# An antibody Fv against cytochrome-b5 reductase

The starting design was a 227-residue antibody Fv that could not be placed with confidence on its target, cytochrome-b5 reductase from Spirurina. All structures here were computed, and every verdict on binding was a prediction from the modeled interface, not a measurement.

Target sequence, possibly a single domain: MLKKKVVHTFGCFDKGILNNCIHFAIYPIISAALKNPNDHTKLSLLFANKDESDILLRDELDRLAEKHSDRFQVWYTVDQPTSNWKYSQGFVNASMIGEHLPNPSDDTVILMCGPPPMIKFACSPSLDELHYPSSSRLIF

Starting design: VH: EVQLVQSGAEVKKPGESLRISCKGSGYTFTNYLISWVRQMPGKGLEWMGRIDPYDSETNYSPSFQGHVTLSADKSISTAYLQWSSLKASDTAIYYCARKPIGTESGMDSWGQGTLVTVSS VL: DIQMTQSPSSLSASVGDRVTITCRASQSVGRQLNWYQQKPGKAPKLLIYAANRLESGVPSRFSGRLSGTDFTLTISSLQPEDFATYYCQQTYSVPYTFGQGTKVEIK

Computed backbone of the complex, before any changes:
């Protein structure tokens, strides 16, 4: 039986890698968990893109977050937002993770997918700063 | 101008079927969830359920599950609330309301309400 | 299901008074709490969404606050047109439950 685990995923800027991540790993995981009424896992997605037009599956992700707001939250960050943008700007950092992903716990699993430089230089250092155990992290 | 226009008042007997409508205009219909809200005479608001007109996915309040059916025809921007067998306790005003997708949003536009009276 | 408990169930106040209505959620709903105004014979009208964000066209005398699972609607200076019933609603989890309502009467 799967315990109450919190799963967090990161998007990336590379459209090639992002297509594989979001379409073949991240979105199927989120969709499968949310479709199972006996699964109580809470999911948070922090999704980084260059600009707003690059956010793949945004309509689908926003609909899932709206319909399952008790179990799924999504937050976006882009390098080049418009003036009406309500999410974050720039690279993933500790402030974004601390504000939009759950705190470290025995029940928290961090899933990362994206370009190796983003994981190595933005995601991992931020998770270290926030004291997420390395044993709770999975890279796709 | 954003509008939700509901069908007119209905007088019915117990056991009869009924379908009432809610037609949206002035906005992209499939970008909003449609909720139905009951208000019994002299009572407060009760959320009955919602439908996503994009893919027809529905969610019902447990109090209404199995008693009502929500549907939508996105080609004519219309949502429906339907009973297969009305009860006297279904006497109420029924509102439709839209809710934006993808934001922490409220139900920002409401229909005028449809009075349904069910009596012997 | 998440229960939304409003208080008071009714109140009477004078024009110019500061009025506060409280809504408590039975569990966390984050910021997904909305406030509506309903006048007799009319459909509800959205006043505040996301706990404290003012809907377009709503007077600035209306405001919302949150602390944990406690939410408040405040009317800073009651006007004659504010005679109505006010409802909170959570949209965190289906069913999207309403509070029982607070009737505000102007004397």
């Amino acid at each position: 039986m799967l315990k109450k685990k919190v799963v967090h995923t990161f998007g990336c800027f590379d459209k090639g890698i992002l297509n594989n991540c979001i379409h073949f790993a991240i979105y199927p995981i989120i969709s499968a968990a949310l479709k199972n009424p006996n699964d109580h896992t809470k999911l948070s997605l922090l999704f980084a893109n260059k600009d707003e037009s690059d956010i793949l599956l945004r309509d689908e992700l926003d609909r899932l977050a709206e319909k399952h707001s008790d179990r799924f939250q999504v937050w976006y960050t882009v390098d080049q937002p418009t003036s009406n943008w309500k999410y974050s700007q720039g690279f993933v950092n500790a402030s974004m993770i601390g504000e939009h992903l759950p705190n470290p716990s025995d029940d928290t699993v961090i899933l990362m997918c994206g370009p190796p430089p983003m994981i190595k230089f933005a995601c991992s250092p931020s998770l270290d700063e926030l004291h997420y155990p390395s044993s709770s992290r999975l890279i796709f | 101008e954003v509008q939700l226009v509901q069908s007119g008042a209905e007088v019915k007997k117990p056991g009869e079927s009924l379908r009432i409508s809610c037609k949206g205009s002035g906005y992209t219909f499939t970008n909003y969830l449609i909720s139905w809200v009951r208000q019994m005479p002299g009572k407060g608001l009760e959320w009955m359920g919602r439908i996503d007109p994009y893919d027809s996915e529905t969610n019902y309040s447990p109090s209404f599950q199995g008693h009502v059916t929500l549907s939508a025809d996105k080609s004519i921007s219309t949502a429906y609330l339907q009973w297969s067998s009305l009860k006297a306790s279904d006497t109420a005003i029924y509102y439709c309301a839209r809710k934006p997708i993808g934001t922490e949003s409220g139900m920002d536009s409401w229909g005028q309400g449809t009075l349904v009276t069910v009596s012997s | 299901d998440i229960q939304m408990t409003q208080s008071p169930s009714s109140l009477s106040a004078s024009v110019g008074d500061r009025v506060t209505i409280t809504c408590r959620a039975s569990q966390s709903v984050g910021r997904q709490l909305n406030w509506y105004q309903q006048k007799p014979g009319k459909a509800p009208k959205l006043l505040i969404y996301a706990a404290n964000r003012l809907e377009s066209g709503v007077p600035s005398r209306f405001s919302g606050r949150l602390s944990g699972t406690d939410f408040t609607l405040t009317i800073s200076s009651l006007q004659p047109e504010d005679f109505a019933t006010y409802y909170c609603q959570q949209t965190y989890s289906v069913p999207y439950t309403f509070g029982q309502g607070t009737k505000v009467e102007i004397k």

Numbering runs sequentially along each chain. Binder residues are marked VH or VL, and unmarked residues belong to the target. Each step was made on, and compared with, the best design so far, called the template.

## CDR-H3, CDR-H2 and CDR-H1

Step 1 put glutamine in place of VH Glu104, in CDR-H3, and predicted binding improved. The Fv now had a credible pose, with the glutamine lying against Trp75, Lys86 and Tyr87 and its backbone hydrogen-bonded to Lys86. A neutral amide probably suited this partly aromatic patch better than a carboxylate, which is costly to shield from water. This design became the template.

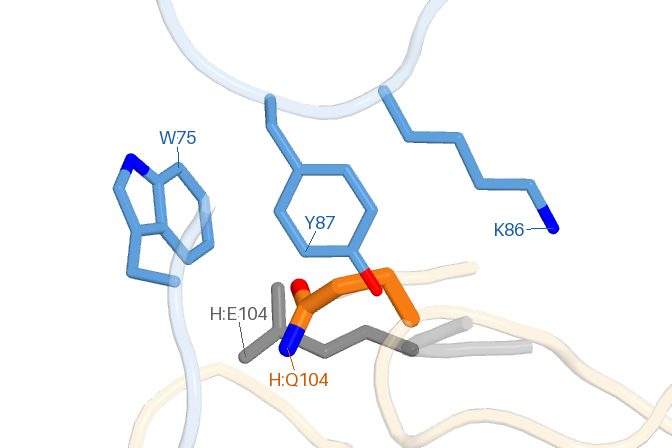
Glutamine (orange) in place of VH Glu104 (gray) near target Trp75, Lys86 and Tyr87 (blue), with the old binder laid onto the new pose. These views use one predicted model apiece and draw its polar contacts as dashes; the text counts only contacts that most of the models share.

Step 2, with histidine in place of VH Asp52 and threonine in place of VH Asp55, ranked far worse. Both CDR-H2 aspartates had formed salt bridges with Lys67, and VH Asp52 another with Arg63. No reliable pose remained, plausibly because these basic helix residues had lost their acidic partners.

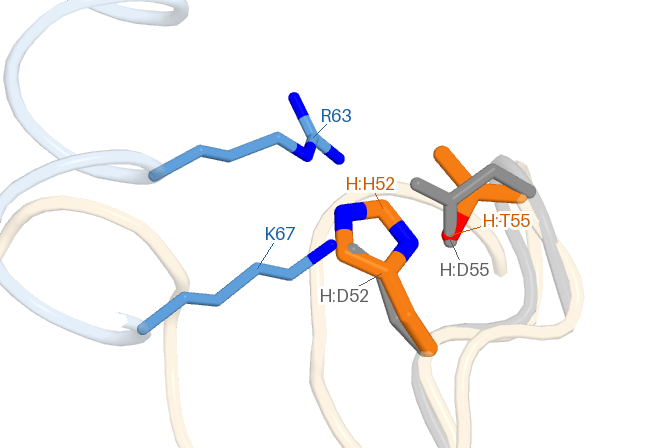
Histidine and threonine in place of VH Asp52 and Asp55, laid onto the template's pose near Arg63 and Lys67.

In step 3, tryptophan in place of VH Asn31 reduced predicted binding. The CDR-H1 asparagine had only grazed Arg63. A bulky indole may not have fitted there, though the variant's placement was too uncertain to tell.

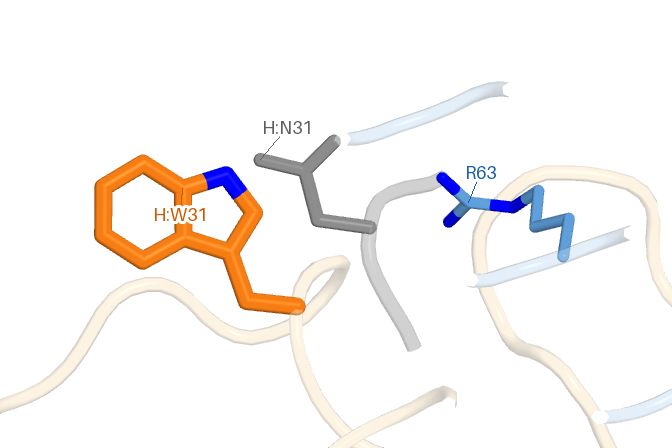
Tryptophan in place of VH Asn31, with target Arg63.

## CDR-L2 and CDR-L3

Step 4 put tyrosine in place of VL Arg53 and left predicted binding essentially unchanged. The CDR-L2 arginine had rested against Lys86, which the tyrosine hardly reached, and a salt bridge from VL Arg31 to Glu99 also disappeared. Neither contact seemed decisive, and the template was kept.

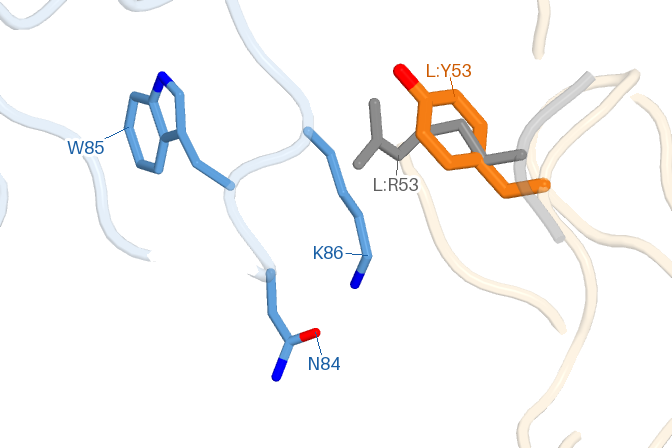
Tyrosine in place of VL Arg53, with target Asn84, Trp85 and Lys86.

Valine in place of VL Tyr92, in step 5, gave a poorer predicted binder. This CDR-L3 position kept its backbone hydrogen bond to Ser69. The bridge from VL Arg31 to Glu99 was lost, but that had been tolerated in step 4, so the contacts left the decline unexplained.

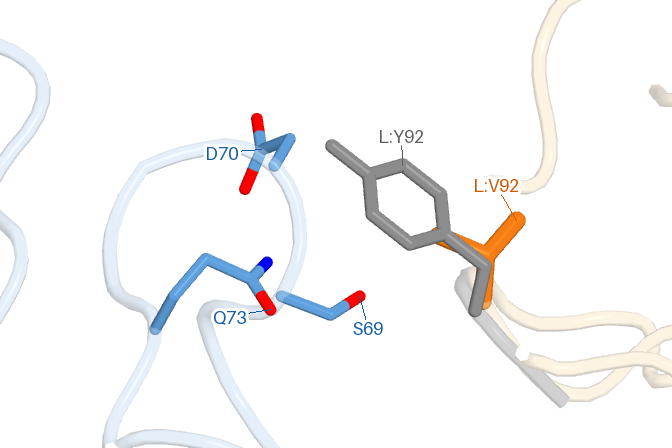
Valine in place of VL Tyr92, with target Ser69, Asp70 and Gln73.

## Around target Glu66 and Lys86

Step 6 combined glycine in place of VH Lys99 with asparagine in place of VH Gln104, and predicted binding was sharply reduced. The lysine had formed a salt bridge with the helical Glu66, while the glutamine had lain against Trp75, Lys86 and Tyr87. The variant had no dependable pose, which could have reflected the lost charge, the shorter amide or a floppier CDR-H3.

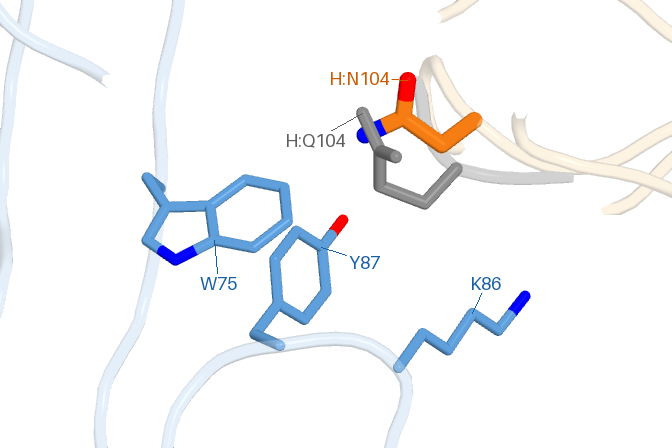
Asparagine in place of VH Gln104, laid onto the template's pose near Trp75, Lys86 and Tyr87.

With glycine in place of VL Tyr92 and phenylalanine in place of VL Tyr96, step 7 ranked worse. These CDR-L3 residues had hydrogen-bonded to Ser69 and Glu66, respectively, and the Fv's placement now became uncertain. Glycine may have loosened the loop, and phenylalanine lacked a hydroxyl to offer Glu66.

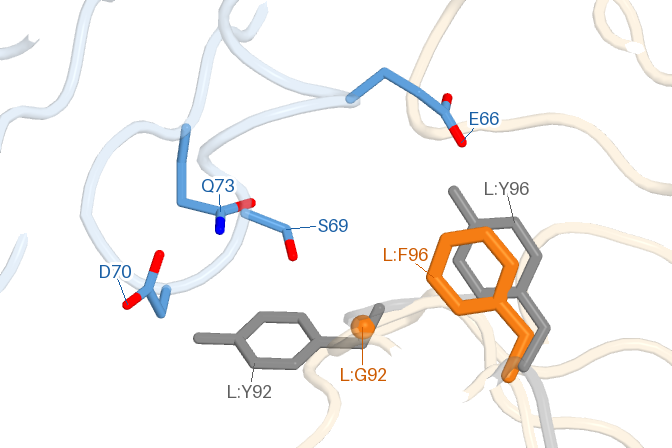
Glycine and phenylalanine in place of VL Tyr92 and Tyr96, with target Glu66, Ser69, Asp70 and Gln73.

Step 8 paired glycine in place of VH Lys99 with phenylalanine in place of VL Tyr96 and gave a much poorer predicted binder. The groups that had given Glu66 a salt bridge and a hydrogen bond were both gone, and no convincing pose emerged. Both steps that removed the lysine fared very badly, suggesting that it mattered, although it was never changed alone.

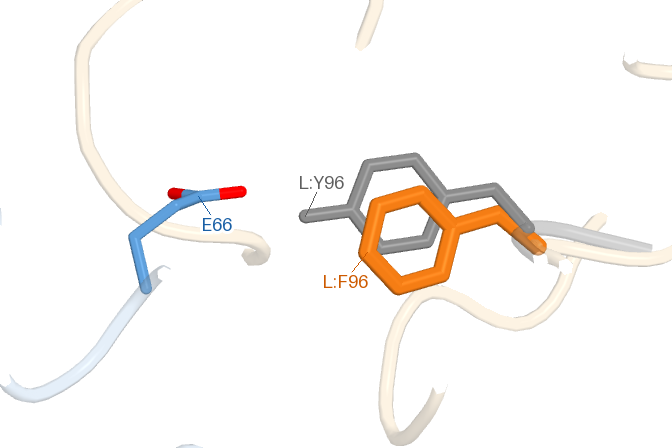
Phenylalanine in place of VL Tyr96, laid onto the template's pose near Glu66.

Tryptophan in place of VL Arg53, in step 9, ranked about level with the template and was not adopted. The indole leaned on Lys86 as the arginine had, while VL Arg31 again lost its bridge to Glu99. The position apparently accepted large side chains, charged or not.

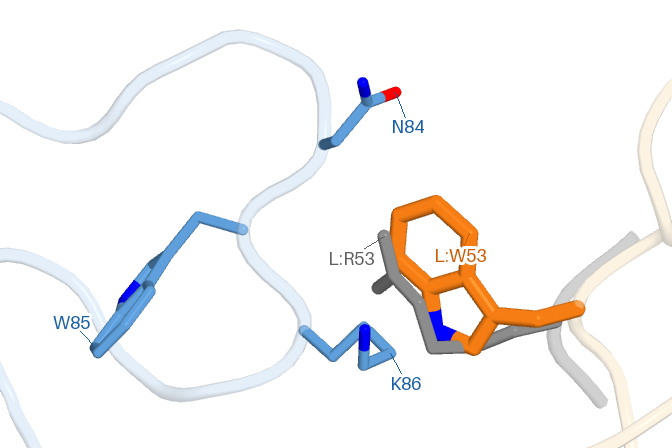
Tryptophan in place of VL Arg53, with target Asn84, Trp85 and Lys86.

## The target helix and its neighboring strand

Step 10 put valine in place of VH Ile101 and asparagine in place of VL Gln32, and the design ranked better. In CDR-H3, valine kept the isoleucine's packing against Asp62 and Arg63 and added Glu66. In CDR-L1, asparagine turned a glancing contact with the strand residue Gln73 into a hydrogen bond.

Elsewhere, VH Gln104 gained a hydrogen bond to His100, VL Tyr49 gained one to the Lys86 backbone, and VH Asp52 and Asp55 lost their bridges to Lys67. The shorter side chains may have let the Fv settle differently, but neither could be credited alone. Both entered the template.

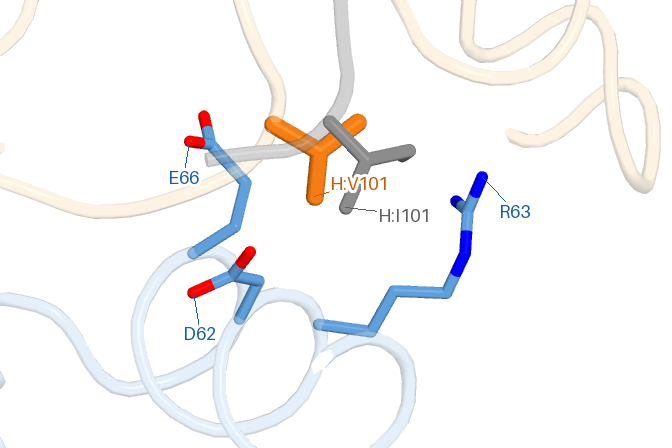
Valine in place of VH Ile101, with target Asp62, Arg63 and Glu66.

In step 11, arginine in place of VL Tyr96 improved predicted binding. Where tyrosine had offered Glu66 a hydrogen bond, arginine formed a salt bridge with it and hydrogen-bonded to its backbone and to Ser69. New hydrogen bonds also joined VH Gln104 to Gln73 and VL Tyr92 to Lys42. A positive group with several donors seemed well matched to this acidic spot, and the substitution was carried forward.

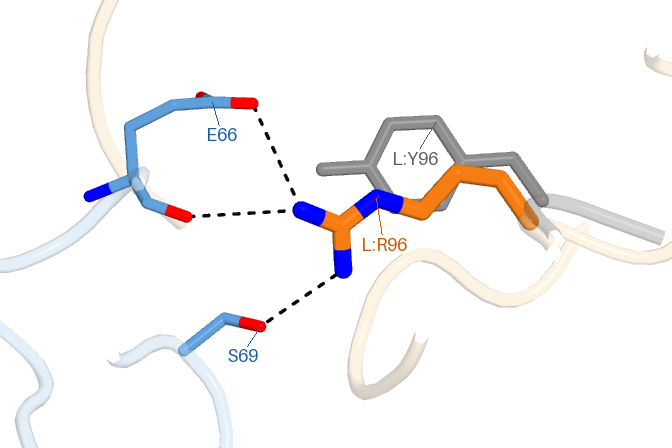
Arginine in place of VL Tyr96, with target Glu66 and Ser69.

Step 12, with glutamate in place of both VH Pro100 and VL Thr91, ranked far worse. The proline had packed against Lys86, whereas its replacement merely brushed Glu66. The VL glutamate, like the threonine, scarcely met Ser69. VH Thr103 also lost its packing against Gln73. Extra negative charge near Glu66, or the loss of proline's rigidity, may have outweighed gains such as a salt bridge from VH Arg50 to Glu66.

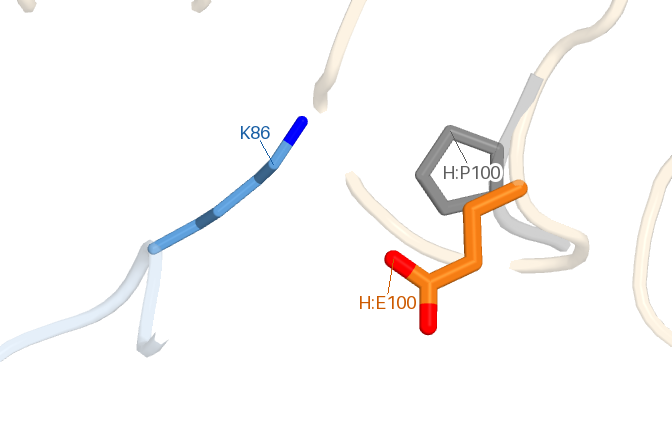
Glutamate in place of VH Pro100, with target Lys86.

Step 13 put threonine in place of VH Val101 and serine in place of VH Thr103, with little change in predicted binding. Threonine, shaped much like valine, kept the same packing partners. Serine still touched Ser69 and now hydrogen-bonded to Gln73, but gave up Ala65 and the bond to the Val74 backbone. Gains and losses here and elsewhere appeared to cancel, and the template stood.

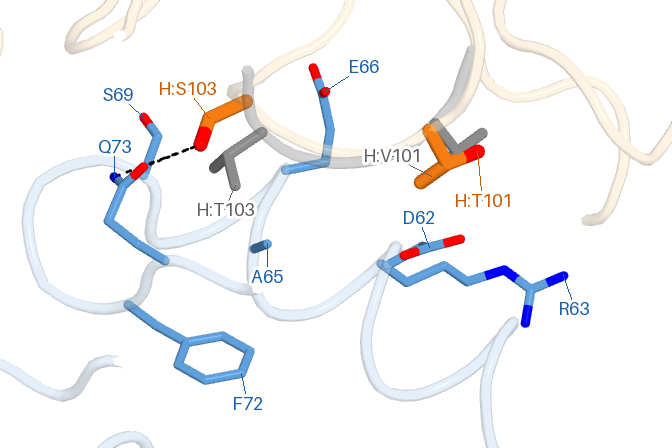
Threonine and serine in place of VH Val101 and Thr103, with target residues including Asp62, Glu66, Ser69 and Gln73.

## The CDR-H3 backbone and VL framework

Leucine in place of VH Gly102, in step 14, greatly reduced predicted binding. The glycine backbone had hydrogen-bonded to Glu66, but leucine lay against Lys86 instead, and VH Pro100, Val101 and Thr103 each lost some packing. Making room for a side chain probably distorted the loop.

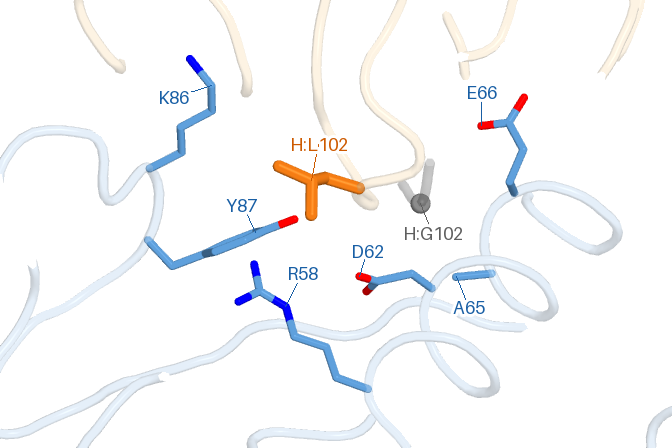
Leucine in place of VH Gly102, with target residues including Asp62, Glu66 and Lys86.

Step 15 put threonine in place of VL Tyr49 and serine in place of VL Thr91, producing a far poorer predicted binder. The framework tyrosine had pressed against Lys86 and hydrogen-bonded to its backbone, while VL Thr91 had only skimmed Ser69. The variant could not be reliably placed. Losing the tyrosine was the likelier cause, though the substitutions were not tested separately.

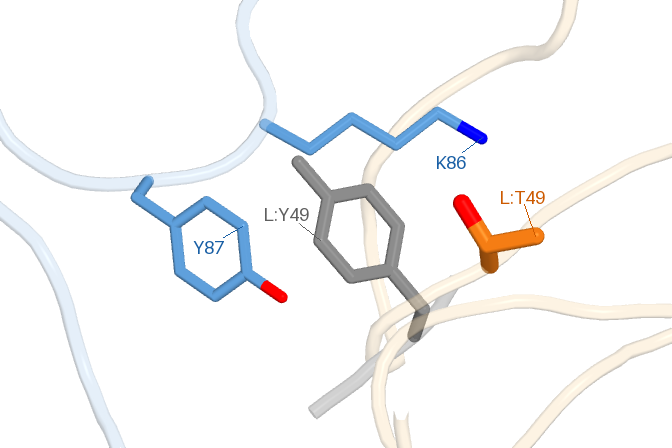
Threonine in place of VL Tyr49, with target Lys86 and Tyr87.

With proline in place of VH Gly102, step 16 ranked far worse. Proline, which has no backbone NH, traded the hydrogen bond to Glu66 for contact with Lys86, as leucine had. VH Lys99 also lost its bridge to Glu66, and new salt bridges elsewhere did not compensate. Both results suggested that the loop needed glycine's small size or backbone freedom.

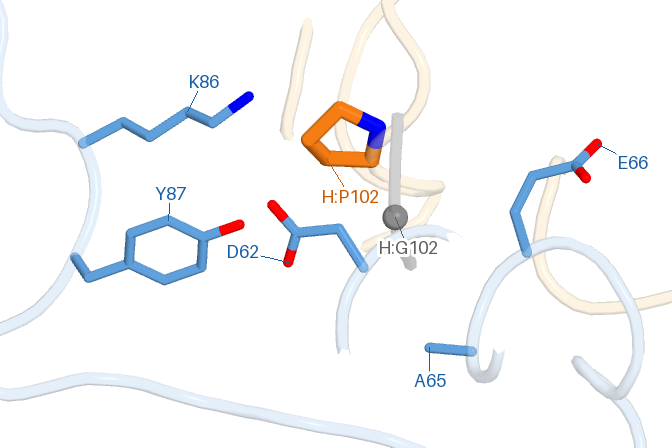
Proline in place of VH Gly102, with target residues including Ala65, Glu66 and Lys86.

## The whole interface

The best design came from step 11, carrying VH Val101, VH Gln104, VL Asn32 and VL Arg96. It ranked far better than the start, and its interface was modeled with confidence.

Final design: VH: EVQLVQSGAEVKKPGESLRISCKGSGYTFTNYLISWVRQMPGKGLEWMGRIDPYDSETNYSPSFQGHVTLSADKSISTAYLQWSSLKASDTAIYYCARKPVGTQSGMDSWGQGTLVTVSS VL: DIQMTQSPSSLSASVGDRVTITCRASQSVGRNLNWYQQKPGKAPKLLIYAANRLESGVPSRFSGRLSGTDFTLTISSLQPEDFATYYCQQTYSVPRTFGQGTKVEIK

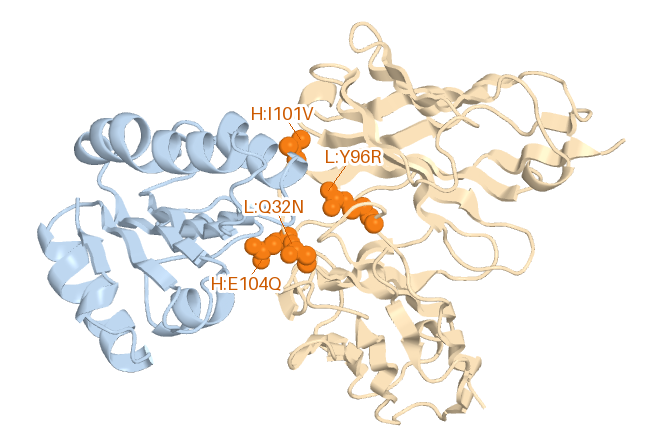
The final complex, with the target pale blue, the binder pale orange and side chains that differ from the start as orange spheres.

The predictions favored a binder that surrounded Glu66 with positive charge and hydrogen-bond donors: VH Lys99, VL Arg96 and the backbone of VH Gly102. Along the same helix, acidic VH Asp52 paired with Arg63, and a compact branched residue suited VH position 101. The strand bearing Gln73 and Trp75 was met by neutral polar residues, VH Thr103, VH Gln104 and VL Asn32, while Lys86 was held by VH Pro100, VH Asp108 and aromatic VL Tyr49. Of the retained substitutions, only VH Gln104 and VL Arg96 were shown individually to improve predicted binding.

Aromatic replacements for VL Arg53 made little difference. The predictions disfavored leucine or proline at VH Gly102, tryptophan at VH Asn31 and a smaller residue at VL Tyr92. On the less certain evidence of paired substitutions, they also favored keeping the CDR-H2 aspartates, VH Lys99 and VL Tyr49, and avoiding new acidic side chains near Glu66.